Reading an antibody interface on a bacterial hemoglobin-like protein

The binder covered a patch of helices and loops on a bacterial hemoglobin-like protein, where exposed arginines lay among aromatic and aliphatic side chains. It was an antibody Fv, with a heavy chain (HC) and a light chain (LC), each numbered sequentially.

Target: MQTLYDQLGGEQKVRELADAFYDVMDTNERAKTIRALHPKNLDASREKFFMFLSGWLGGPPLYVNHFGHPRLRARHLPFPIGEKERDEWMLCMREAMNRVGLNDLVKAQLEGAFFRTADFMRNQG

Starting design: VH: DVQLQQSGAELVRPGASVKLSCKASGYTFTDYVMHWVKQTPVHGLEWIGAIYSLNDRIAYSQKFKGKATKTADKSSSTAYMELRSLTSEDSAVYYCTIEDPEIDAIAYWGQGTLVTVSS VL: DIVMTQSPKSMSMSVGERVTLSCKASENVFIFVSWYQQKPEQSPKLLIYGAYYRATGVPDRFTGSGSATDFTLTLSSVQAEDLADYYCGQGIYAPRTFGAGTKLELK

A model of the two together, with the target as the first chain:
């Protein structure tokens, strides 16, 4: 079976998804809380997230090759990640998936996986 | 030199409660995440929940909500888990464990506490 | 919940043989799989994290591989001290879940 990376449309689509995600975070008033946890300039965040998604979706493992182990817990532990932050993160991702035009089956599969990952990073609550 | 020293074995009656302890040393207690894991021959290793010492946040597996209550005392670097309304299904070895945030994995395990619930 | 399925359930080997243990996740866990060794009357010990990174002090004969859903632990040359139960576990989703284990025995 094709990877999700291939089903989305490869590198270009995954970049579009990562960019749309941060565009939503940067502009949507309902994502203010999680936006405040990020630097003023989101360029590094966009690139790192794209690289992580590439490998996670079954494409080239760009993040691991360039940075090594993702260290998800260590990266999130210093920040207050509660249900509000999880839900805002998911709001950004859902809107990003809509903007990029993913089909409904792919969106449902990714939404479930993203929610479980975001919820696992909660350290408040 | 991370060390997790757990309290001794417990033999208890059905319906009772037991409070297990886990004293941590060799690391900064708030830099890590502590997990409790149950082990039985029938079900293997089962995650009970986590304690995020930095924020005093506690998470539970849905299966263990209402059965287990976890607390921590930062000043003594000791975590506790109380199991209530014990039944024979609660007989198990219970481990306190430490997740290393740098590797996203449980890295250290206590020696385990055997709880035997006998009628 | 993510189901981690290990195979085989048990295996008998001679010292020096190459051993490959399988762990399959019911859903994509990327590289967030760990392998643990548990000897009788002892607690589990971390061998591999992130699918293929060896924990400190773990001999080179232990090698992990895989991504997404299919993972393997390979012992290039089994030693007597490697007789144990081996568990895989995923570390990216709650609840954390573990395989049922593979028992490695000497002939």
């Amino acid at each position: 079976m094709q990877t999700l990376y291939d089903q989305l449309g490869g590198e270009q689509k995954v970049r579009e998804l990562a960019d749309a995600f941060y565009d939503v975070m940067d502009t949507n008033e309902r994502a203010k809380t999680i936006r405040a946890l990020h630097p003023k300039n989101l360029d590094a965040s966009r690139e790192k997230f794209f690289m992580f998604l590439s490998g996670w979706l079954g494409g080239p493992p760009l993040y691991v090759n360039h940075f090594g182990h993702p260290r998800l817990r260590a990266r999130h532990l210093p920040f207050p990640i509660g249900e509000k932050e999880r839900d805002e993160w998911m709001l950004c991702m859902r809107e990003a998936m809509n903007r990029v035009g993913l089909n409904d089956l792919v969106k449902a599969q990714l939404e479930g996986a993203f929610f479980r990952t975001a919820d696992f990073m909660r350290n408040q609550g | 030199d991370v060390q997790l020293q757990q309290s001794g074995a417990e033999l208890v009656r059905p319906g009772a409660s037991v409070k297990l302890s886990c004293k941590a040393s060799g690391y900064t207690f708030t830099d890590y995440v502590m997990h409790w894991v149950k082990q039985t021959p029938v079900h293997g290793l089962e995650w009970i929940g986590a304690i995020y010492s930095l924020n005093d946040r506690i998470a539970y597996s849905q299966k263990f909500k209402g059965k287990a209550t976890k607390t921590a005392d930062k000043s003594s670097s000791t975590a506790y888990m109380e199991l209530r309304s014990l039944t024979s299904e609660d007989s198990a070895v219970y481990y306190c464990t430490i997740e290393d945030p740098e590797i996203d994995a449980i890295a250290y395990w206590g020696q385990g506490t055997l709880v035997t619930v006998s009628s | 919940d993510i189901v981690m399925t290990q195979s085989p359930k048990s295996m008998s080997m001679s010292v020096g043989e190459r051993v490959t243990l399988s762990c399959k996740a019911s859903e994509n866990v990327f590289i967030f799989v760990s392998w643990y060794q548990q000897k009788p009357e002892q607690s589990p010990k971390l061998l591999i994290y992130g699918a293929y990174y060896r924990a400190t002090g773990v001999p080179d004969r232990f090698t992990g591989s895989g991504s997404a859903t299919d993972f393997t632990l390979t012992l290039s040359s089994v030693q007597a001290e490697d007789l144990a139960d081996y568990y895989c576990g995923q570390g990216i989703y709650a609840p954390r879940t573990f395989g049922a284990g593979t028992k490695l025995e000497l002939k």

The HC loops met the target's Arg71, Arg73, Leu77 and the tail around Asn123. The LC faced target Trp56, Val64, Arg116 and Phe120, and both chains reached the target's His69 loop. All structures here were modeled, so every effect on binding is a prediction rather than a measurement.

1. LC Y53R with LC Y93W was predicted to impair binding severely relative to the starting design. LC Tyr53 had rested against target His69, and LC Tyr93 against target Arg116 and Thr117. The candidate could not be placed reliably, so its new contacts were unknown. Added positive charge near an arginine-rich surface, or the larger indole, may have been responsible.

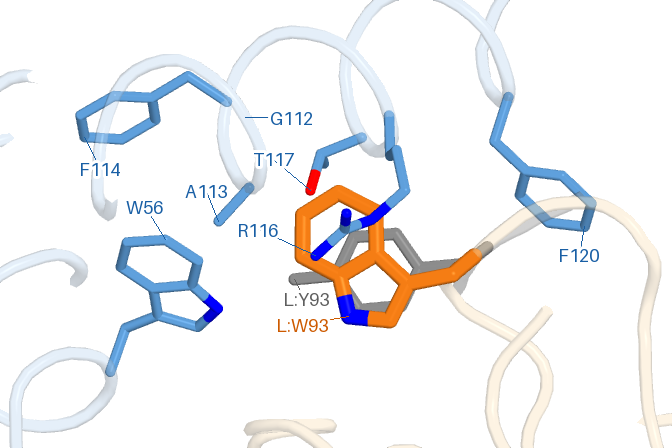
LC Y93W, laid onto the earlier pose near target Trp56, Arg116 and Thr117, with the old side chain gray, the new one orange and target residues blue. Dashes in these pictures mark polar contacts in a single prediction; the text follows the consensus of the predictions, so the two can differ.

2. HC Y52F with LC R96Y ranked better and became the running best. LC Arg96 had touched target Phe120 but sat close to the like-charged target Arg73. Tyrosine hydrogen-bonded to that arginine instead, plausibly replacing repulsion with attraction. HC Phe52 kept its predecessor's contact with Arg73 and added target Leu77 and Asn123. Meanwhile, LC Ile92 took over from LC Ala94 against Phe120. Either change could have supplied the gain.

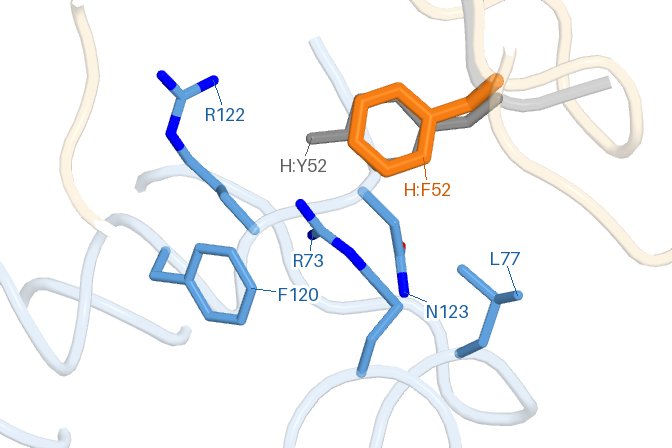
HC Y52F among target Arg73, Leu77 and Asn123.

3. Combining HC V33D and HC I103N was computed to be strongly unfavorable, and no dependable pose emerged. HC Val33 had grazed target Arg73, while HC Ile103 had hydrogen-bonded to target His69 through its backbone. Aspartate near arginine looks attractive, but polar groups are costly to shield from water, which may have mattered at either position.

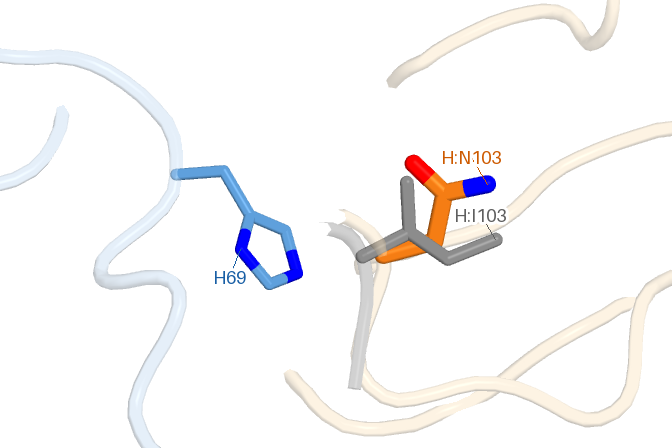
HC I103N beside target His69.

4. The candidate carrying HC I103Y and LC N28S was predicted to improve binding, and both changes were kept. HC Tyr103 preserved the hydrogen bond to target His69, as a backbone interaction can when the side chain is swapped. LC Ser28 lost the bond that asparagine had made to the backbone of target Trp56, and HC Phe52 left target Leu77. These contacts did not explain the gain.

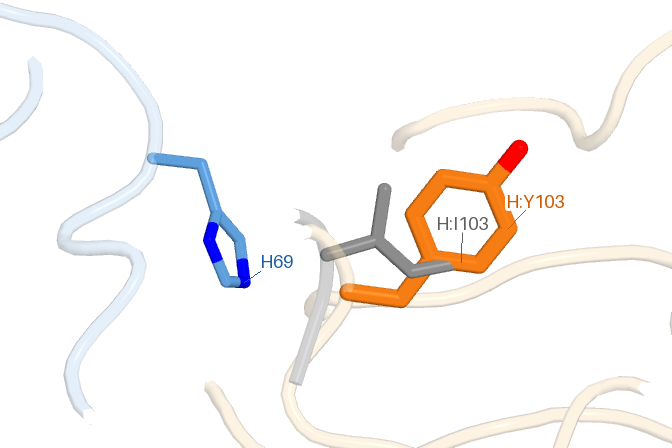
HC I103Y next to target His69.

5. HC D31P together with HC P101M ranked worse than the running best. HC Pro31 packed against target Leu77, which aspartate had only brushed. HC Met101 still met target Arg73 and Leu77, but lost both the packing and the backbone hydrogen bond that proline had made with target Ala74. Proline's rigid ring may have held the loop in a shape suited to that bond.

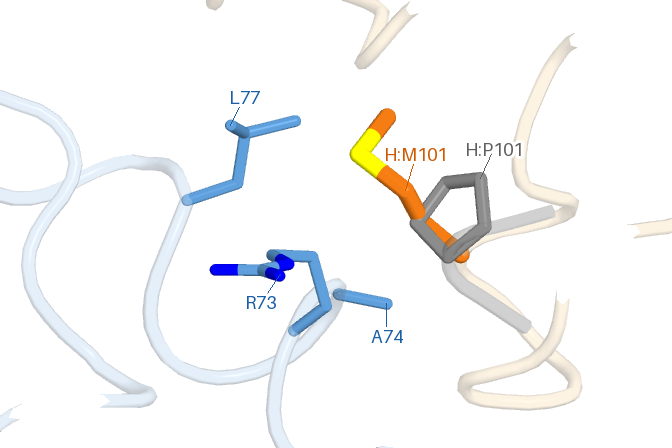
HC P101M with target Arg73, Ala74 and Leu77.

6. With HC F52H and HC R57L, predicted binding was essentially unchanged, and neither was kept. HC Arg57 had bonded to the backbone of target Arg122 despite their like charges. Leucine removed both the bond and the repulsion while packing along the target tail from Arg122 to Gly125. HC His52 only skimmed target Arg73, where phenylalanine had packed. Gains and losses may have cancelled.

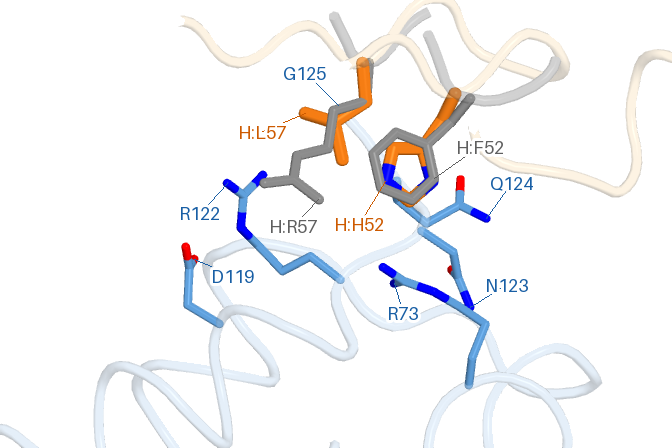
HC R57L and HC F52H near target Arg73 and the stretch from Arg122 to Gly125.

7. Pairing LC F30I with LC Y52W was predicted to destabilize the complex greatly, leaving no trustworthy pose. LC Phe30 had lain against target Phe52, Gly55, Trp56 and Val64, and LC Tyr52 also against Val64. Branched isoleucine may have covered that aromatic patch less well than a flat ring, or tryptophan may have been too large for its place.

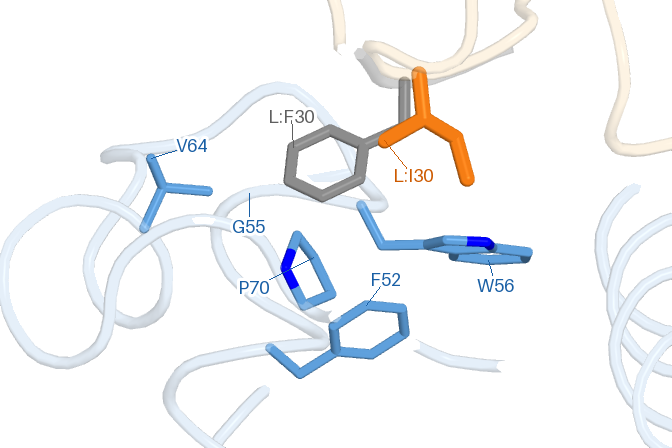
LC F30I beside target Phe52, Gly55, Trp56 and Val64.

8. LC G50A and LC I92F together ranked far worse. LC Gly50 had lightly touched target His69, and LC Ile92 had packed against target Phe120. Both changes added bulk at the interface, so crowding was a reasonable suspicion, though the modeled placement was too uncertain to confirm it.

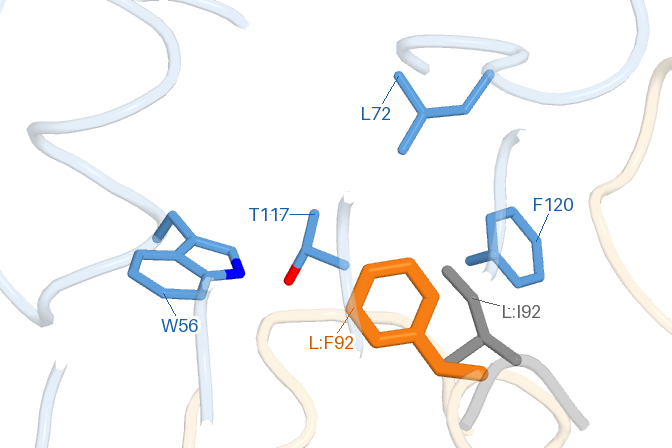
LC I92F near target Trp56, Leu72 and Phe120.

9. For LC Y52K with LC Y93R, the computed effect was highly unfavorable, and the candidate found no convincing pose. LC Tyr52 had covered target Val64. LC Tyr93 had packed against target Arg116 and Thr117 and hydrogen-bonded to Thr117 and Trp56. The changes put positive charges where rings had faced a hydrophobic residue and an arginine, probably a poor match for both.

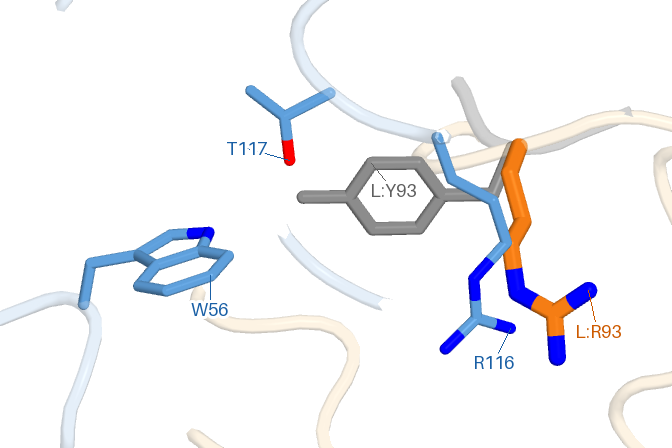
LC Y93R, laid onto the earlier pose by target Trp56, Arg116 and Thr117.

10. LC S28I plus LC Y53H was predicted to impair binding markedly, with no reliable placement on the target. LC Ser28 had made no lasting contact, whereas LC Tyr53 had packed against target His69 and bonded to its backbone. The smaller, more polar histidine may have fitted less well, although isoleucine could also have disturbed its own loop.

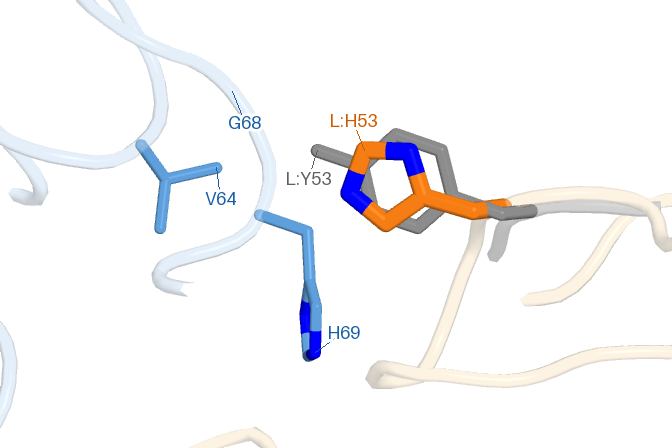
LC Y53H with target Val64, Gly68 and His69.

11. HC V33L with LC Y52F was predicted to stabilize the complex, and this candidate became the running best. HC Leu33 grazed target Arg73 just as valine had. LC Phe52 stayed against target Val64, a nonpolar partner with no use for tyrosine's hydroxyl. HC Arg57 lost its bond to the backbone of target Arg122. A better hydrophobic fit was possible, but the contacts revealed no clear cause.

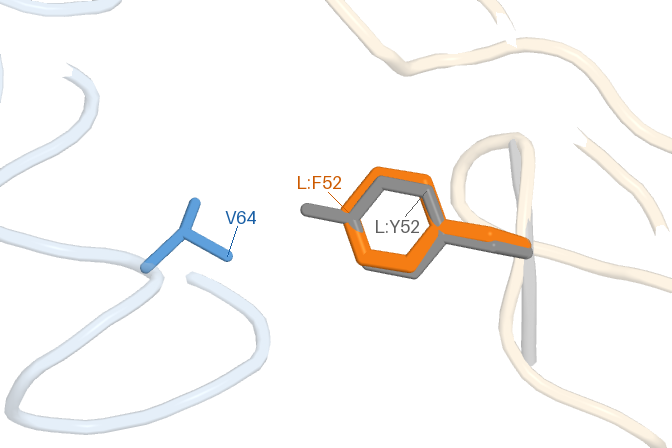
LC Y52F against target Val64.

12. Making HC L54V and LC Y93M was computed to be unfavorable. HC Val54 brushed target Asn123, where leucine had lacked a steady contact. LC Met93 met target Trp56, Ala113 and Arg116 but gave up tyrosine's packing and hydrogen bond with Thr117. HC Asp104 and LC Ile92 also left target Phe120. New contacts, including a salt bridge from HC Arg57 to target Asp119, apparently did not compensate.

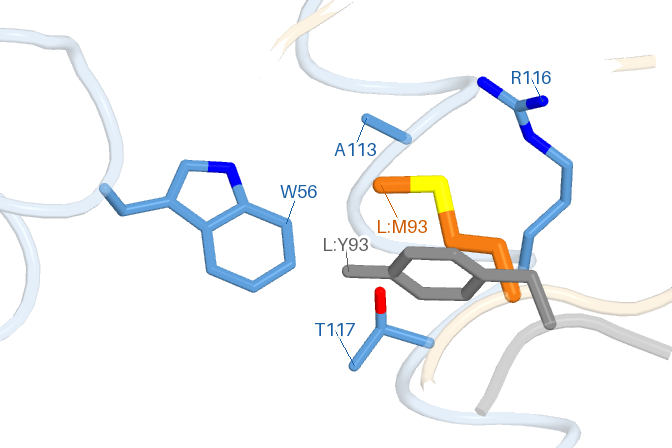
LC Y93M among target Trp56, Ala113, Arg116 and Thr117.

13. HC E102D with LC Y53F ranked about level with the running best, which stayed in place. The shorter HC Asp102 lost glutamate's salt bridge to target Arg71 but still packed there, and its backbone bonded to target His69. LC Phe53 lost tyrosine's hydrogen bond while packing against target Gly68 and His69. In this combination, both polar interactions seemed replaceable.

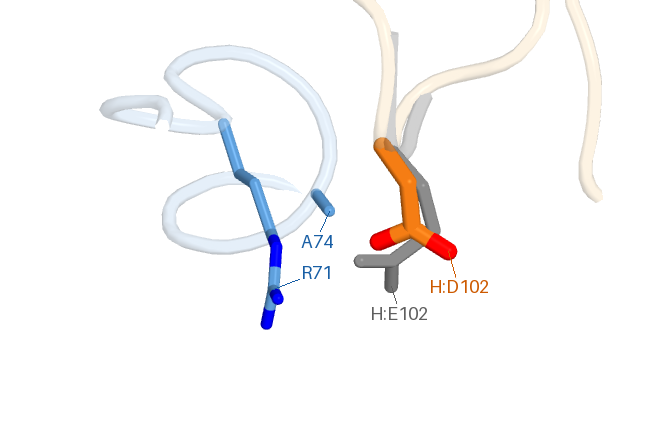
HC E102D near target Arg71 and Ala74.

14. LC V29I with LC Y93M was predicted to impair binding. Neither valine nor isoleucine at LC position 29 steadily touched the target. LC Met93 again traded target Thr117 for Trp56 and Ala113, and HC Asp104 and LC Ile92 again lost target Phe120. Similar losses with a different accompanying change pointed toward the methionine, although it was never tested alone.

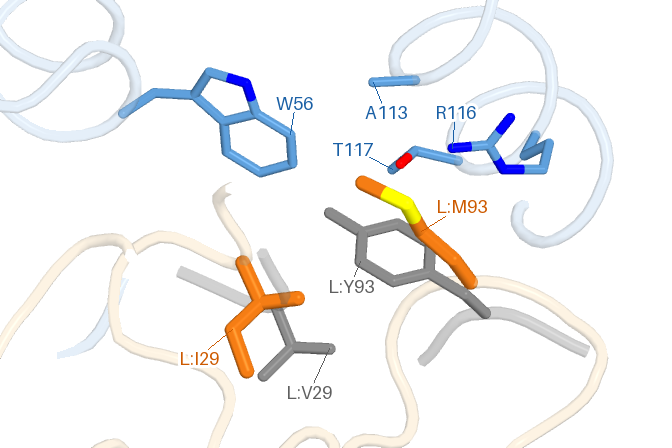
LC Y93M and LC V29I, shown with target Trp56, Ala113, Arg116 and Thr117.

The best design overall was candidate 11, carrying HC V33L, Y52F and I103Y and LC N28S, Y52F and R96Y. It ranked far better than the start, and its interface was predicted with moderate confidence.

Final design: VH: DVQLQQSGAELVRPGASVKLSCKASGYTFTDYLMHWVKQTPVHGLEWIGAIFSLNDRIAYSQKFKGKATKTADKSSSTAYMELRSLTSEDSAVYYCTIEDPEYDAIAYWGQGTLVTVSS VL: DIVMTQSPKSMSMSVGERVTLSCKASESVFIFVSWYQQKPEQSPKLLIYGAFYRATGVPDRFTGSGSATDFTLTLSSVQAEDLADYYCGQGIYAPYTFGAGTKLELK

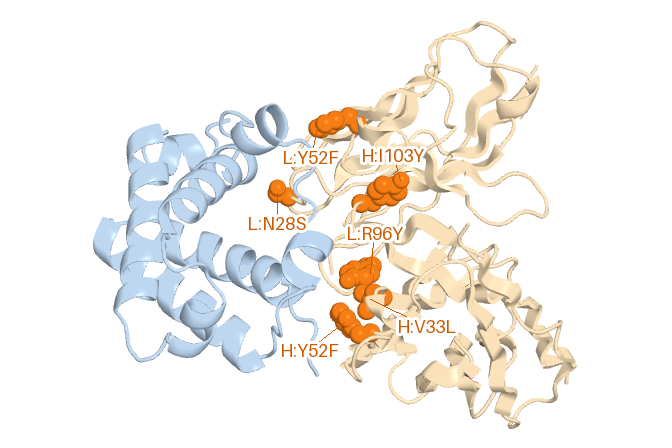
The whole final complex, with the target pale blue, the binder pale orange and the side chains that differ from the start as orange spheres.

The predictions favored an acidic HC loop facing the target's arginines. HC Glu99 paired with Arg73 and HC Glu102 with Arg71, while HC Asp104 bonded to the backbone of Leu72 and Arg73. HC Pro101 held the contact with target Ala74. The LC supplied another acid, Glu27, for target Arg116, and a neutral tyrosine at position 96 accompanied a gain.

The favored LC surface was largely aromatic: Phe30 against target Phe52 and Trp56, Phe32 against Pro70 and Leu72, Phe52 against Val64, and tyrosine or phenylalanine at 53 against His69. LC Ile92 suited target Phe120. LC Tyr93, against target Arg116 and Thr117, had the most consistent support, since every candidate replacing it ranked worse.

Because changes came in pairs, the cautions remain inferences. The predictions argued against positive charge at LC 52, 53 or 93, extra bulk at LC 50 or 92, small polar side chains at HC 33 or 103, and removing the rings of LC Phe30, LC Tyr93 or HC Pro101.